# A two-helix minibinder for NADH-quinone oxidoreductase subunit C

We start with a 64-residue minibinder, its two helices lying against NADH-quinone oxidoreductase subunit C from an unclassified Acidobacteriota bacterium. All the complexes are modeled, so every binding outcome is a prediction rather than a measurement.

The target, possibly one domain of the protein: MVKRFRAKFGTALLEAIEDRKQAILTVERAKLVEISLYLRDEEKFDMLSSLTAVDWPKREKRFDVVLDLYSFPKNERLRLKVHAADAEEVPSVVSVWSAANWQEREVFDMFGIVFSGHPDLKRILLPDEWQGYPLRKDYDILQQDTAWVRENLGIESGQ

Our starting design: MDKYEELYELEIKLQQLRSKMSMIKEELKKNASPEGKKELYAAIYEFIEVALKFQKVIDELEEQ

Structure prediction before any mutation:
Amino acid sequence: MVKRFRAKFGTALLEAIEDRKQAILTVERAKLVEISLYLRDEEKFDMLSSLTAVDWPKREKRFDVVLDLYSFPKNERLRLKVHAADAEEVPSVVSVWSAANWQEREVFDMFGIVFSGHPDLKRILLPDEWQGYPLRKDYDILQQDTAWVRENLGIESGQ
Amino acid sequence: MDKYEELYELEIKLQQLRSKMSMIKEELKKNASPEGKKELYAAIYEFIEVALKFQKVIDELEEQ
């Protein structure tokens, strides 16, 4: 699979790591939908198991958006990654796997990553009045009603 | 336990917390209460804590 992928996408493949558990492909963000269609249709990754993000605040492109894919015909897993700087949009993959709809909303809710082309990108887990994106590593959890939270829930900020 | 097994266990916990937050939010829409808000914020803070542990395991895998 990795050989065919490299032959088709060339320089759009930024990194490939193979592990006994799964392959990890890091690709150009702008090619994400095209690559996702290829992986679904040609390589038979018919399931999006999860879509999440990781924050690397010291990197210029601080966010990784991570898609865990599965192929039922092949019994095979694949991790697909793109990098995004703060304020860079990531192409939505809802058109490729409908399971991405809610998961992209959660990533937006928690990290503030905008998925361009998402049909209804809005906050889904946090209350509407919540300020900021709490899974960013530079987020100050105390900026919410924290005196109340500390006194009633016994939570100390772990920032 | 290897790092991938740890990620799997953390993912299960995150799913449980997502369901819990959704249920509490629906109940608060019907019957706003201080007790319900306390439960919601506790679940949110636990979700954030578990999600940050998940990110830390990813950080460790990327350092290999």

On the binder's first helix, Arg18 forms a salt bridge with target Glu106, and Lys25 hydrogen-bonds to the backbone of target Ile124 and Leu125. The second helix lays Ile44, Tyr45, Phe47 and Ile48 across a hydrophobic surface that includes the target's Met110, Leu125, Trp130 and Leu135. Farther along, the binder's Asp59 and Glu62 pair with target Lys137 and Lys81, respectively.

Every substitution is in the binder, and each mutant is built on the current lead, our best design so far.

## Tyr45 to Val, Glu62 to Tyr

Introduce valine in place of Tyr45 and tyrosine in place of Glu62, and what you get is no real shift in predicted binding. Valine gives up the ring's packing against target Trp130 and its neighbors, while Tyr62 trades a salt bridge for a hydrogen bond and packing with target Arg79. The binder also shifts position, so losses and gains may cancel. We keep the starting design.

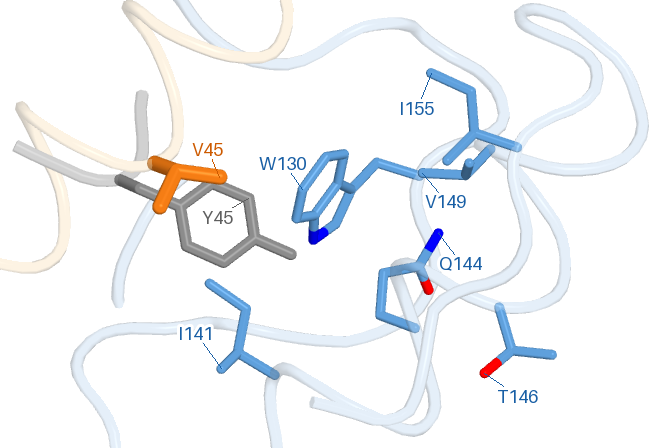
Valine in place of Tyr45 near target Trp130 and Ile141, with the old side chain gray, the new one orange and target residues blue. Throughout, dashed lines are the polar contacts of just the one model drawn; only those that persist from model to model count as bonds in the text.

## Phe47 to Tyr, Gln55 to Ala

With tyrosine in place of Phe47 and alanine in place of Gln55, the mutant is predicted to perform on par with the current lead. The ring still rests on target Met110 and Leu125 and adds a hydrogen bond to Glu106. That may offset alanine's lost contact with target Phe111 and Lys137.

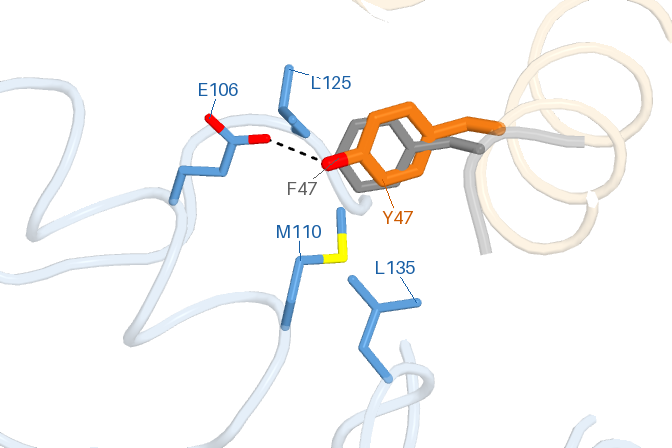
Tyrosine in place of Phe47, with target Glu106, Met110 and Leu125.

## Lys37 to Glu, Leu40 to Arg, Phe47 to Leu, Ile48 to Val

We try glutamate in place of Lys37, arginine in place of Leu40, leucine in place of Phe47 and valine in place of Ile48; modeled binding drops sharply. No reliable placement emerges. Positions 37 and 40 only brushed the target, so I suspect the smaller side chains at 47 and 48, which may underfill the hydrophobic surface.

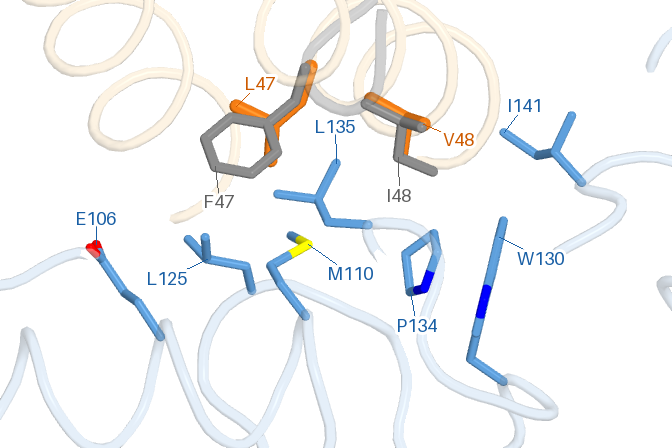
Leucine in place of Phe47 and valine in place of Ile48, with target Met110, Leu125 and Trp130.

## Arg18 to Tyr, Ile48 to Val

Put tyrosine in place of Arg18 and valine in place of Ile48, and you get a steep decline in predicted binding. The complex becomes too uncertain to read. Tyrosine cannot form arginine's salt bridge to target Glu106, and valine has less to offer target Trp130 and Pro134. Either could be responsible.

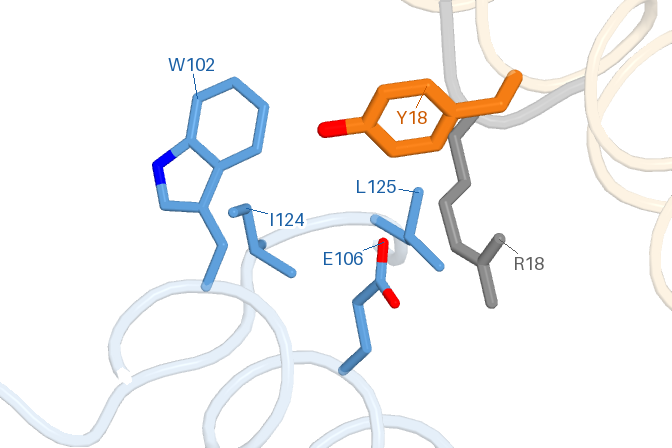
Tyrosine in place of Arg18, with target Trp102, Glu106 and Leu125.

## Leu7 to Gly, Glu62 to Asn

With glycine in place of Leu7 and asparagine in place of Glu62, the mutant is expected to match the current lead. Neither new residue holds a contact. Leu7 only grazed target Arg79, but Glu62 had a salt bridge to target Lys81, which appears dispensable.

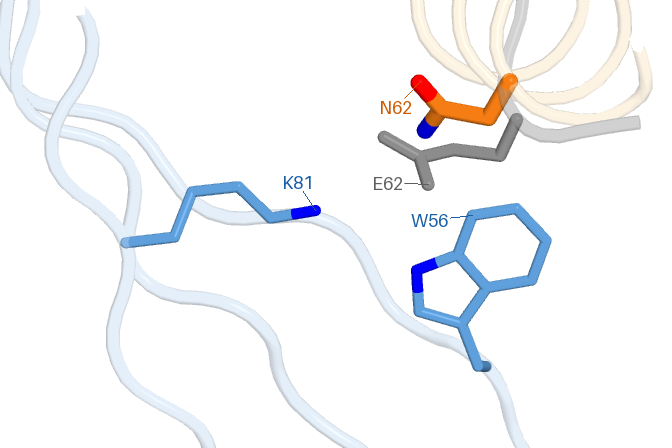
Asparagine in place of Glu62, with target Trp56 and Lys81.

## Arg18 to Gln, Leu40 to Val, Phe54 to Leu, Glu62 to Leu

Now we try glutamine in place of Arg18, valine in place of Leu40, and leucine in place of both Phe54 and Glu62; computed binding falls a long way. The binder has no convincing position. Leu40 and Phe54 were marginal contacts, so suspicion falls again on losing Arg18's charge opposite target Glu106, though this mutant does not isolate it.

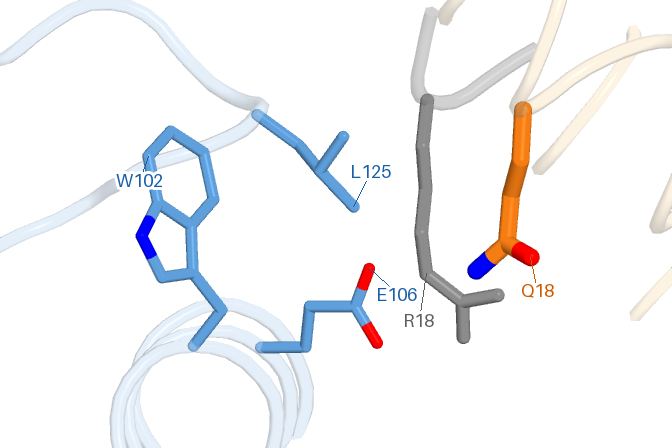
Glutamine in place of Arg18, with target Trp102, Glu106 and Leu125.

## Asp59 to Glu, Leu61 to Ile

Introduce glutamate in place of Asp59 and isoleucine in place of Leu61, and you get a large improvement in predicted binding. Glu59 keeps the salt bridge to target Lys137 and the packing on Trp56, and now reaches Val54 too. Its extra methylene plausibly adds nonpolar contact without sacrificing charge. Ile61 lightly touches target Ile24 and Arg79. We cannot divide the credit, and both go into the new lead.

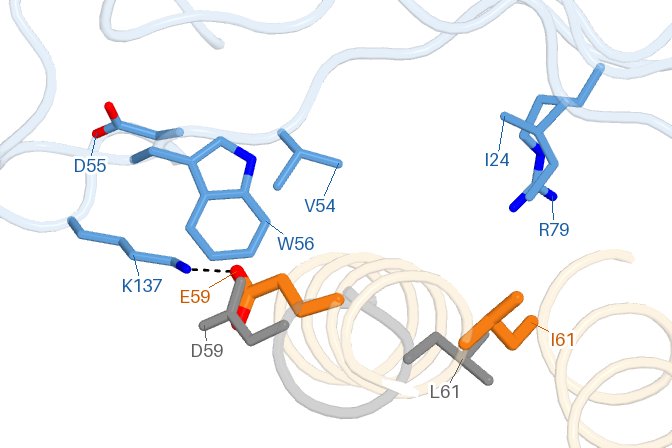
Glutamate in place of Asp59 and isoleucine in place of Leu61, with target Ile24, Val54, Trp56 and Lys137.

## Glu11 to Asp, Ala42 to Lys

With aspartate in place of Glu11 and lysine in place of Ala42, the mutant performs about like the current lead in the model. Only faint contacts disappear, Glu11's with target Ser49 and Ser50, and Ala42's with target Leu153. Both positions seem peripheral.

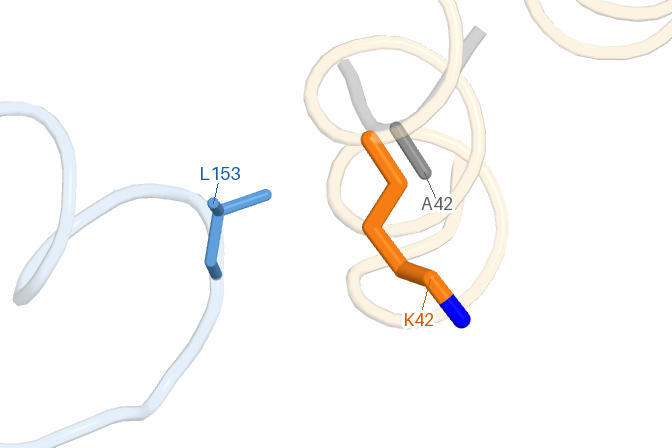
Lysine in place of Ala42, with target Leu153.

## Tyr45 to Trp, Ile58 to Val

We try tryptophan in place of Tyr45 and valine in place of Ile58; predicted binding drops. Tryptophan keeps target Trp130 and Ile141 and picks up Trp148, but loses Val149, Leu153 and Ile155. Val58 still meets target Val54. The bulkier ring may fit less well, and a new salt bridge from binder Lys37 to target Glu129 does not rescue the mutant.

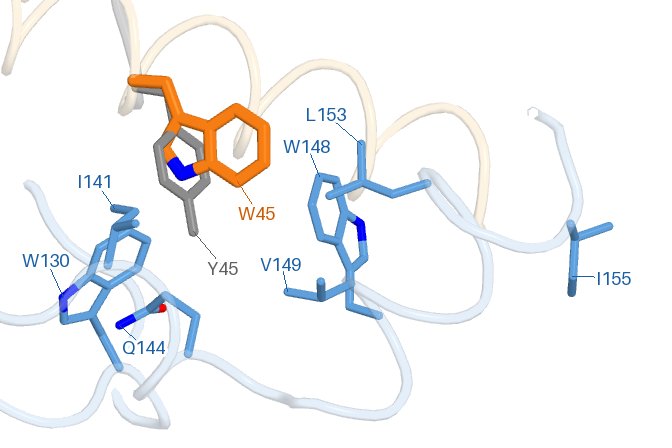
Tryptophan in place of Tyr45, with target Trp130, Ile141, Trp148 and Val149.

## Ala51 to Gly, Glu62 to Leu

Put glycine in place of Ala51 and leucine in place of Glu62, and you get an improvement in modeled binding. Glu62 paired with target Lys81 but also sat near the like charge of Asp64. Leucine removes that repulsion and packs against target Ile24 and Lys81. Since asparagine brought no gain earlier, nonpolar packing may matter too. Gly51 loosens contact with target Leu135, while binder Ile48 gains target Ile141. We carry both substitutions forward.

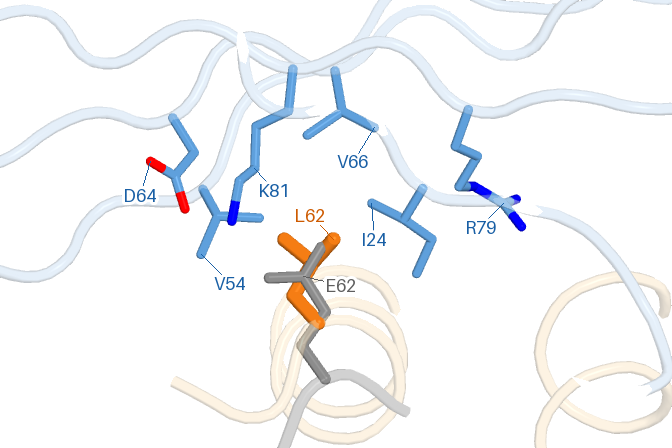
Leucine in place of Glu62, with target Ile24, Asp64 and Lys81.

## Lys38 to His, Gln55 to Ile

With histidine in place of Lys38 and isoleucine in place of Gln55, the mutant is predicted to be level with the current lead. Position 38 moves from target Asn152 and Leu153 to Ile155. In the lead, Gln55 hydrogen-bonds to the backbone of target Asp55 and Leu135. Isoleucine cannot, but its packing on target Val54, Phe111 and Leu135 may compensate.

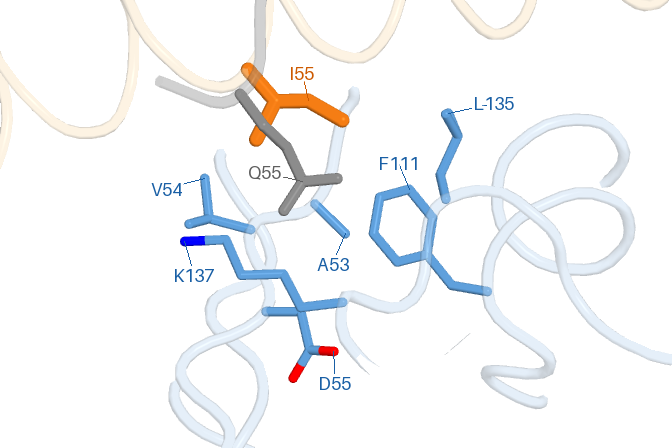
Isoleucine in place of Gln55, with target Val54, Asp55, Phe111 and Leu135.

## Leu52 to Lys, Ile58 to Phe

Next we try lysine in place of Leu52 and phenylalanine in place of Ile58; computed binding holds steady. Phenylalanine reaches beyond target Val54 to Val66 and Arg79, but lysine only skims target Leu135. Several neighboring contacts come and go, so this looks like packing redistributed.

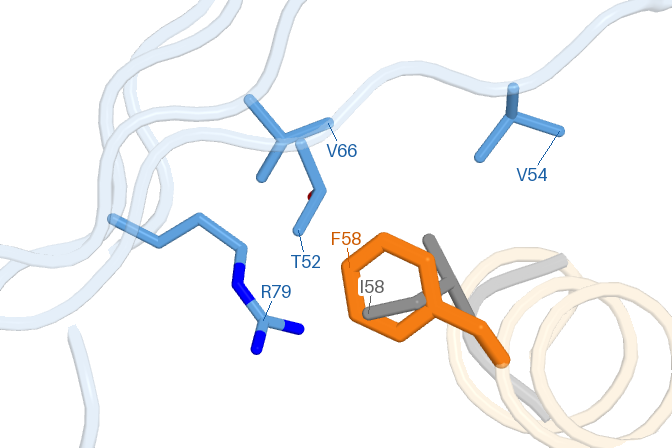
Phenylalanine in place of Ile58, with target Val54, Val66 and Arg79.

## Leu52 to Ile, Glu59 to Leu

Introduce isoleucine in place of Leu52 and leucine in place of Glu59, and you get a decline in predicted binding. Leu59 still packs against target Val54 and Trp56, but the salt bridge to Lys137 is gone. Ile52 loosens contact with target Leu135. The previous mutant tolerated similar loosening, so the lost charge is the likelier cause.

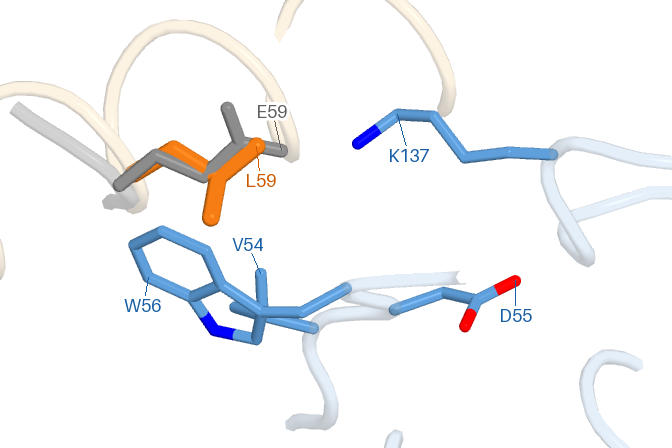
Leucine in place of Glu59, with target Val54, Trp56 and Lys137.

## Pro34 to His, Ile48 to Pro, Gln55 to Asp, Glu59 to Leu

With histidine in place of Pro34, proline in place of Ile48, aspartate in place of Gln55 and leucine in place of Glu59, the mutant is predicted to perform far worse than the current lead. We have no trustworthy complex to inspect. Proline could disrupt the helix where it meets target Trp130, aspartate brings negative charge near target Asp55, and leucine cannot pair with target Lys137.

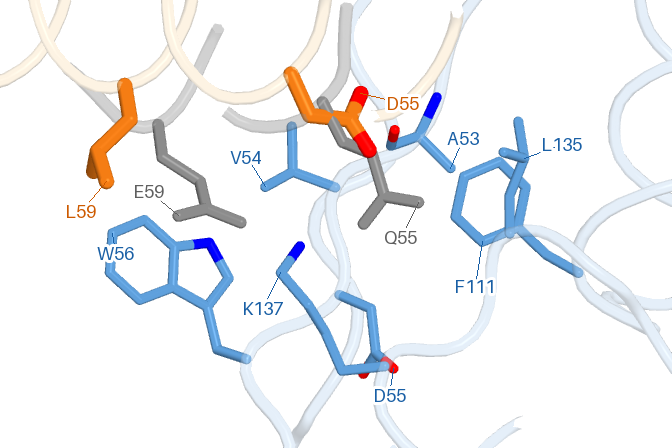
Aspartate in place of Gln55 and leucine in place of Glu59, with target Asp55, Phe111 and Lys137.

## Tyr4 to Asp, Met21 to Ile, Pro34 to Lys, Ile44 to Leu

We try aspartate in place of Tyr4, isoleucine in place of Met21, lysine in place of Pro34 and leucine in place of Ile44; modeled binding rises. Position 4 exchanges a hydrogen bond to target Asp19 for a salt bridge to target Lys21. Leu44 leaves target Pro127 and Trp130, keeps Leu126, and joins binder Ile21 against target Leu125. Lys34 just grazes target Leu153 and Gly154. The charge pair or the repacking could explain the gain, and all four substitutions join the lead.

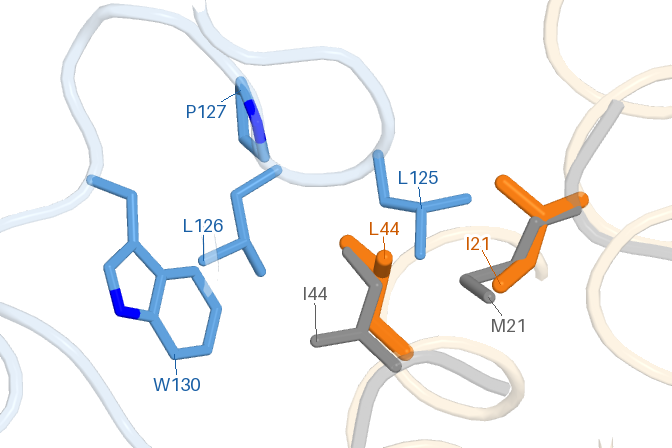
Leucine in place of Ile44 and isoleucine in place of Met21, with target Leu125, Leu126 and Trp130.

## Tyr45 to Leu, Phe47 to Lys, Gln55 to Phe, Leu62 to Tyr

Put leucine in place of Tyr45, lysine in place of Phe47, phenylalanine in place of Gln55 and tyrosine in place of Leu62, and you get a severe decline in predicted binding. The binder's placement is unresolved. The other three positions have tolerated varied side chains, so my suspect is Lys47, a charge where a ring covered target Met110 and Leu125.

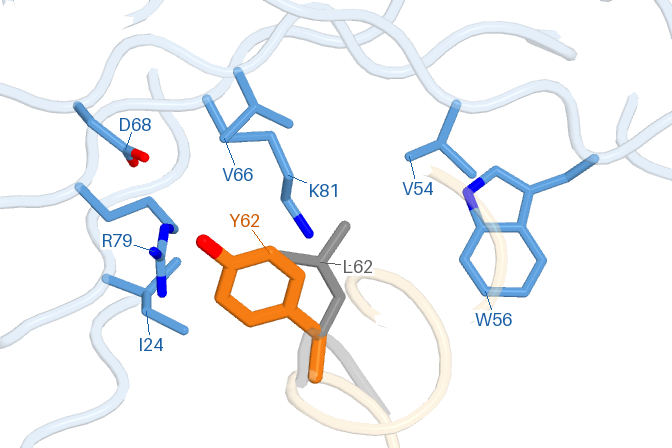
Tyrosine in place of Leu62, overlaid on the current lead's pose, with target Ile24, Arg79 and Lys81.

## Phe54 to Arg, Leu62 to Phe

With arginine in place of Phe54 and phenylalanine in place of Leu62, the mutant is expected to perform on par with the current lead. Arginine hydrogen-bonds to target Thr52, where the ring had packed. Phe62 keeps target Ile24 and Lys81 and adds Val66 and Arg79. Broader contact, you see, need not improve the prediction.

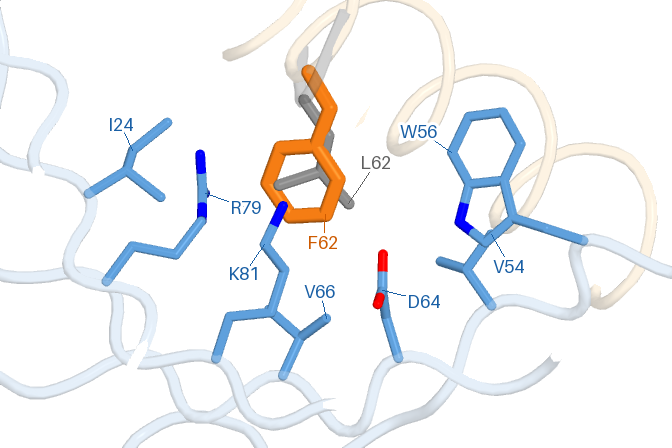
Phenylalanine in place of Leu62, with target Ile24, Val66, Arg79 and Lys81.

## Glu11 to Leu, Phe54 to Val, Glu59 to Leu, Ile61 to Val

We try leucine in place of both Glu11 and Glu59, and valine in place of both Phe54 and Ile61; computed binding drops steeply. Leu59 again forfeits the salt bridge to target Lys137, and the other three lose touch with the target. The binder's Asp2 also releases target Lys21, and Leu62 leaves target Ile24. These losses probably add up.

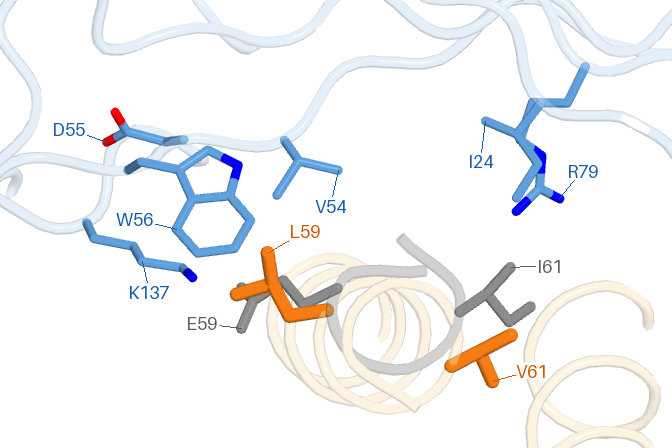
Leucine in place of Glu59 and valine in place of Ile61, with target Ile24, Trp56 and Lys137.

## What the target wants

Our best design carries Asp4, Ile21, Lys34, Leu44, Gly51, Glu59, Ile61 and Leu62. It has a confidently modeled interface and is predicted to bind far better than the starting design.

Its sequence: MDKDEELYELEIKLQQLRSKISMIKEELKKNASKEGKKELYAALYEFIEVGLKFQKVIEEILEQ

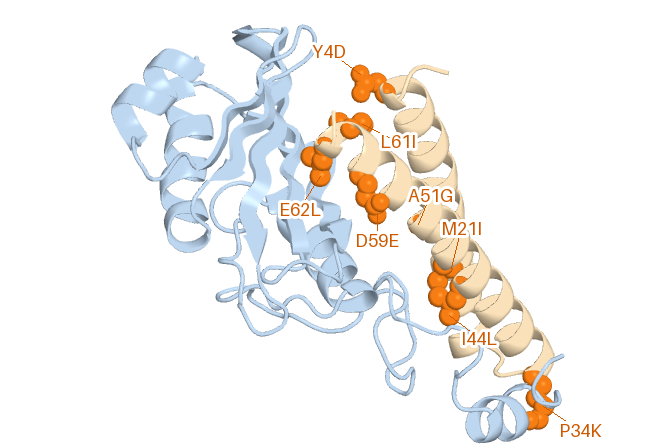
The final complex, target pale blue and binder pale orange, with side chains that differ from the start as orange spheres.

The predictions favor a hydrophobic center. That means an aromatic ring at binder position 47 over target Met110 and Leu125, aliphatic side chains at 21 and 44 beside Leu125, and isoleucine at 48 against target Trp130 and Pro134. Tyrosine suits 45, though valine is tolerated alongside Tyr62.

Around that center, they favor complementary charges: binder Arg18 for target Glu106, binder Glu59 for target Lys137, and acids at 2 and 4 for target Lys21. Binder Lys25 and Gln55 add hydrogen bonds to the target's backbone, although 55 is flexible in what it accepts. At 62, near target Ile24 and Asp64, a nonpolar side chain appears preferable to an acid.

What to avoid is inferred from substitutions made in combination. The predictions argue against replacing Arg18, removing the acid at 59, shrinking Ile48 or putting proline there, losing the ring at 47, and enlarging Tyr45 to tryptophan.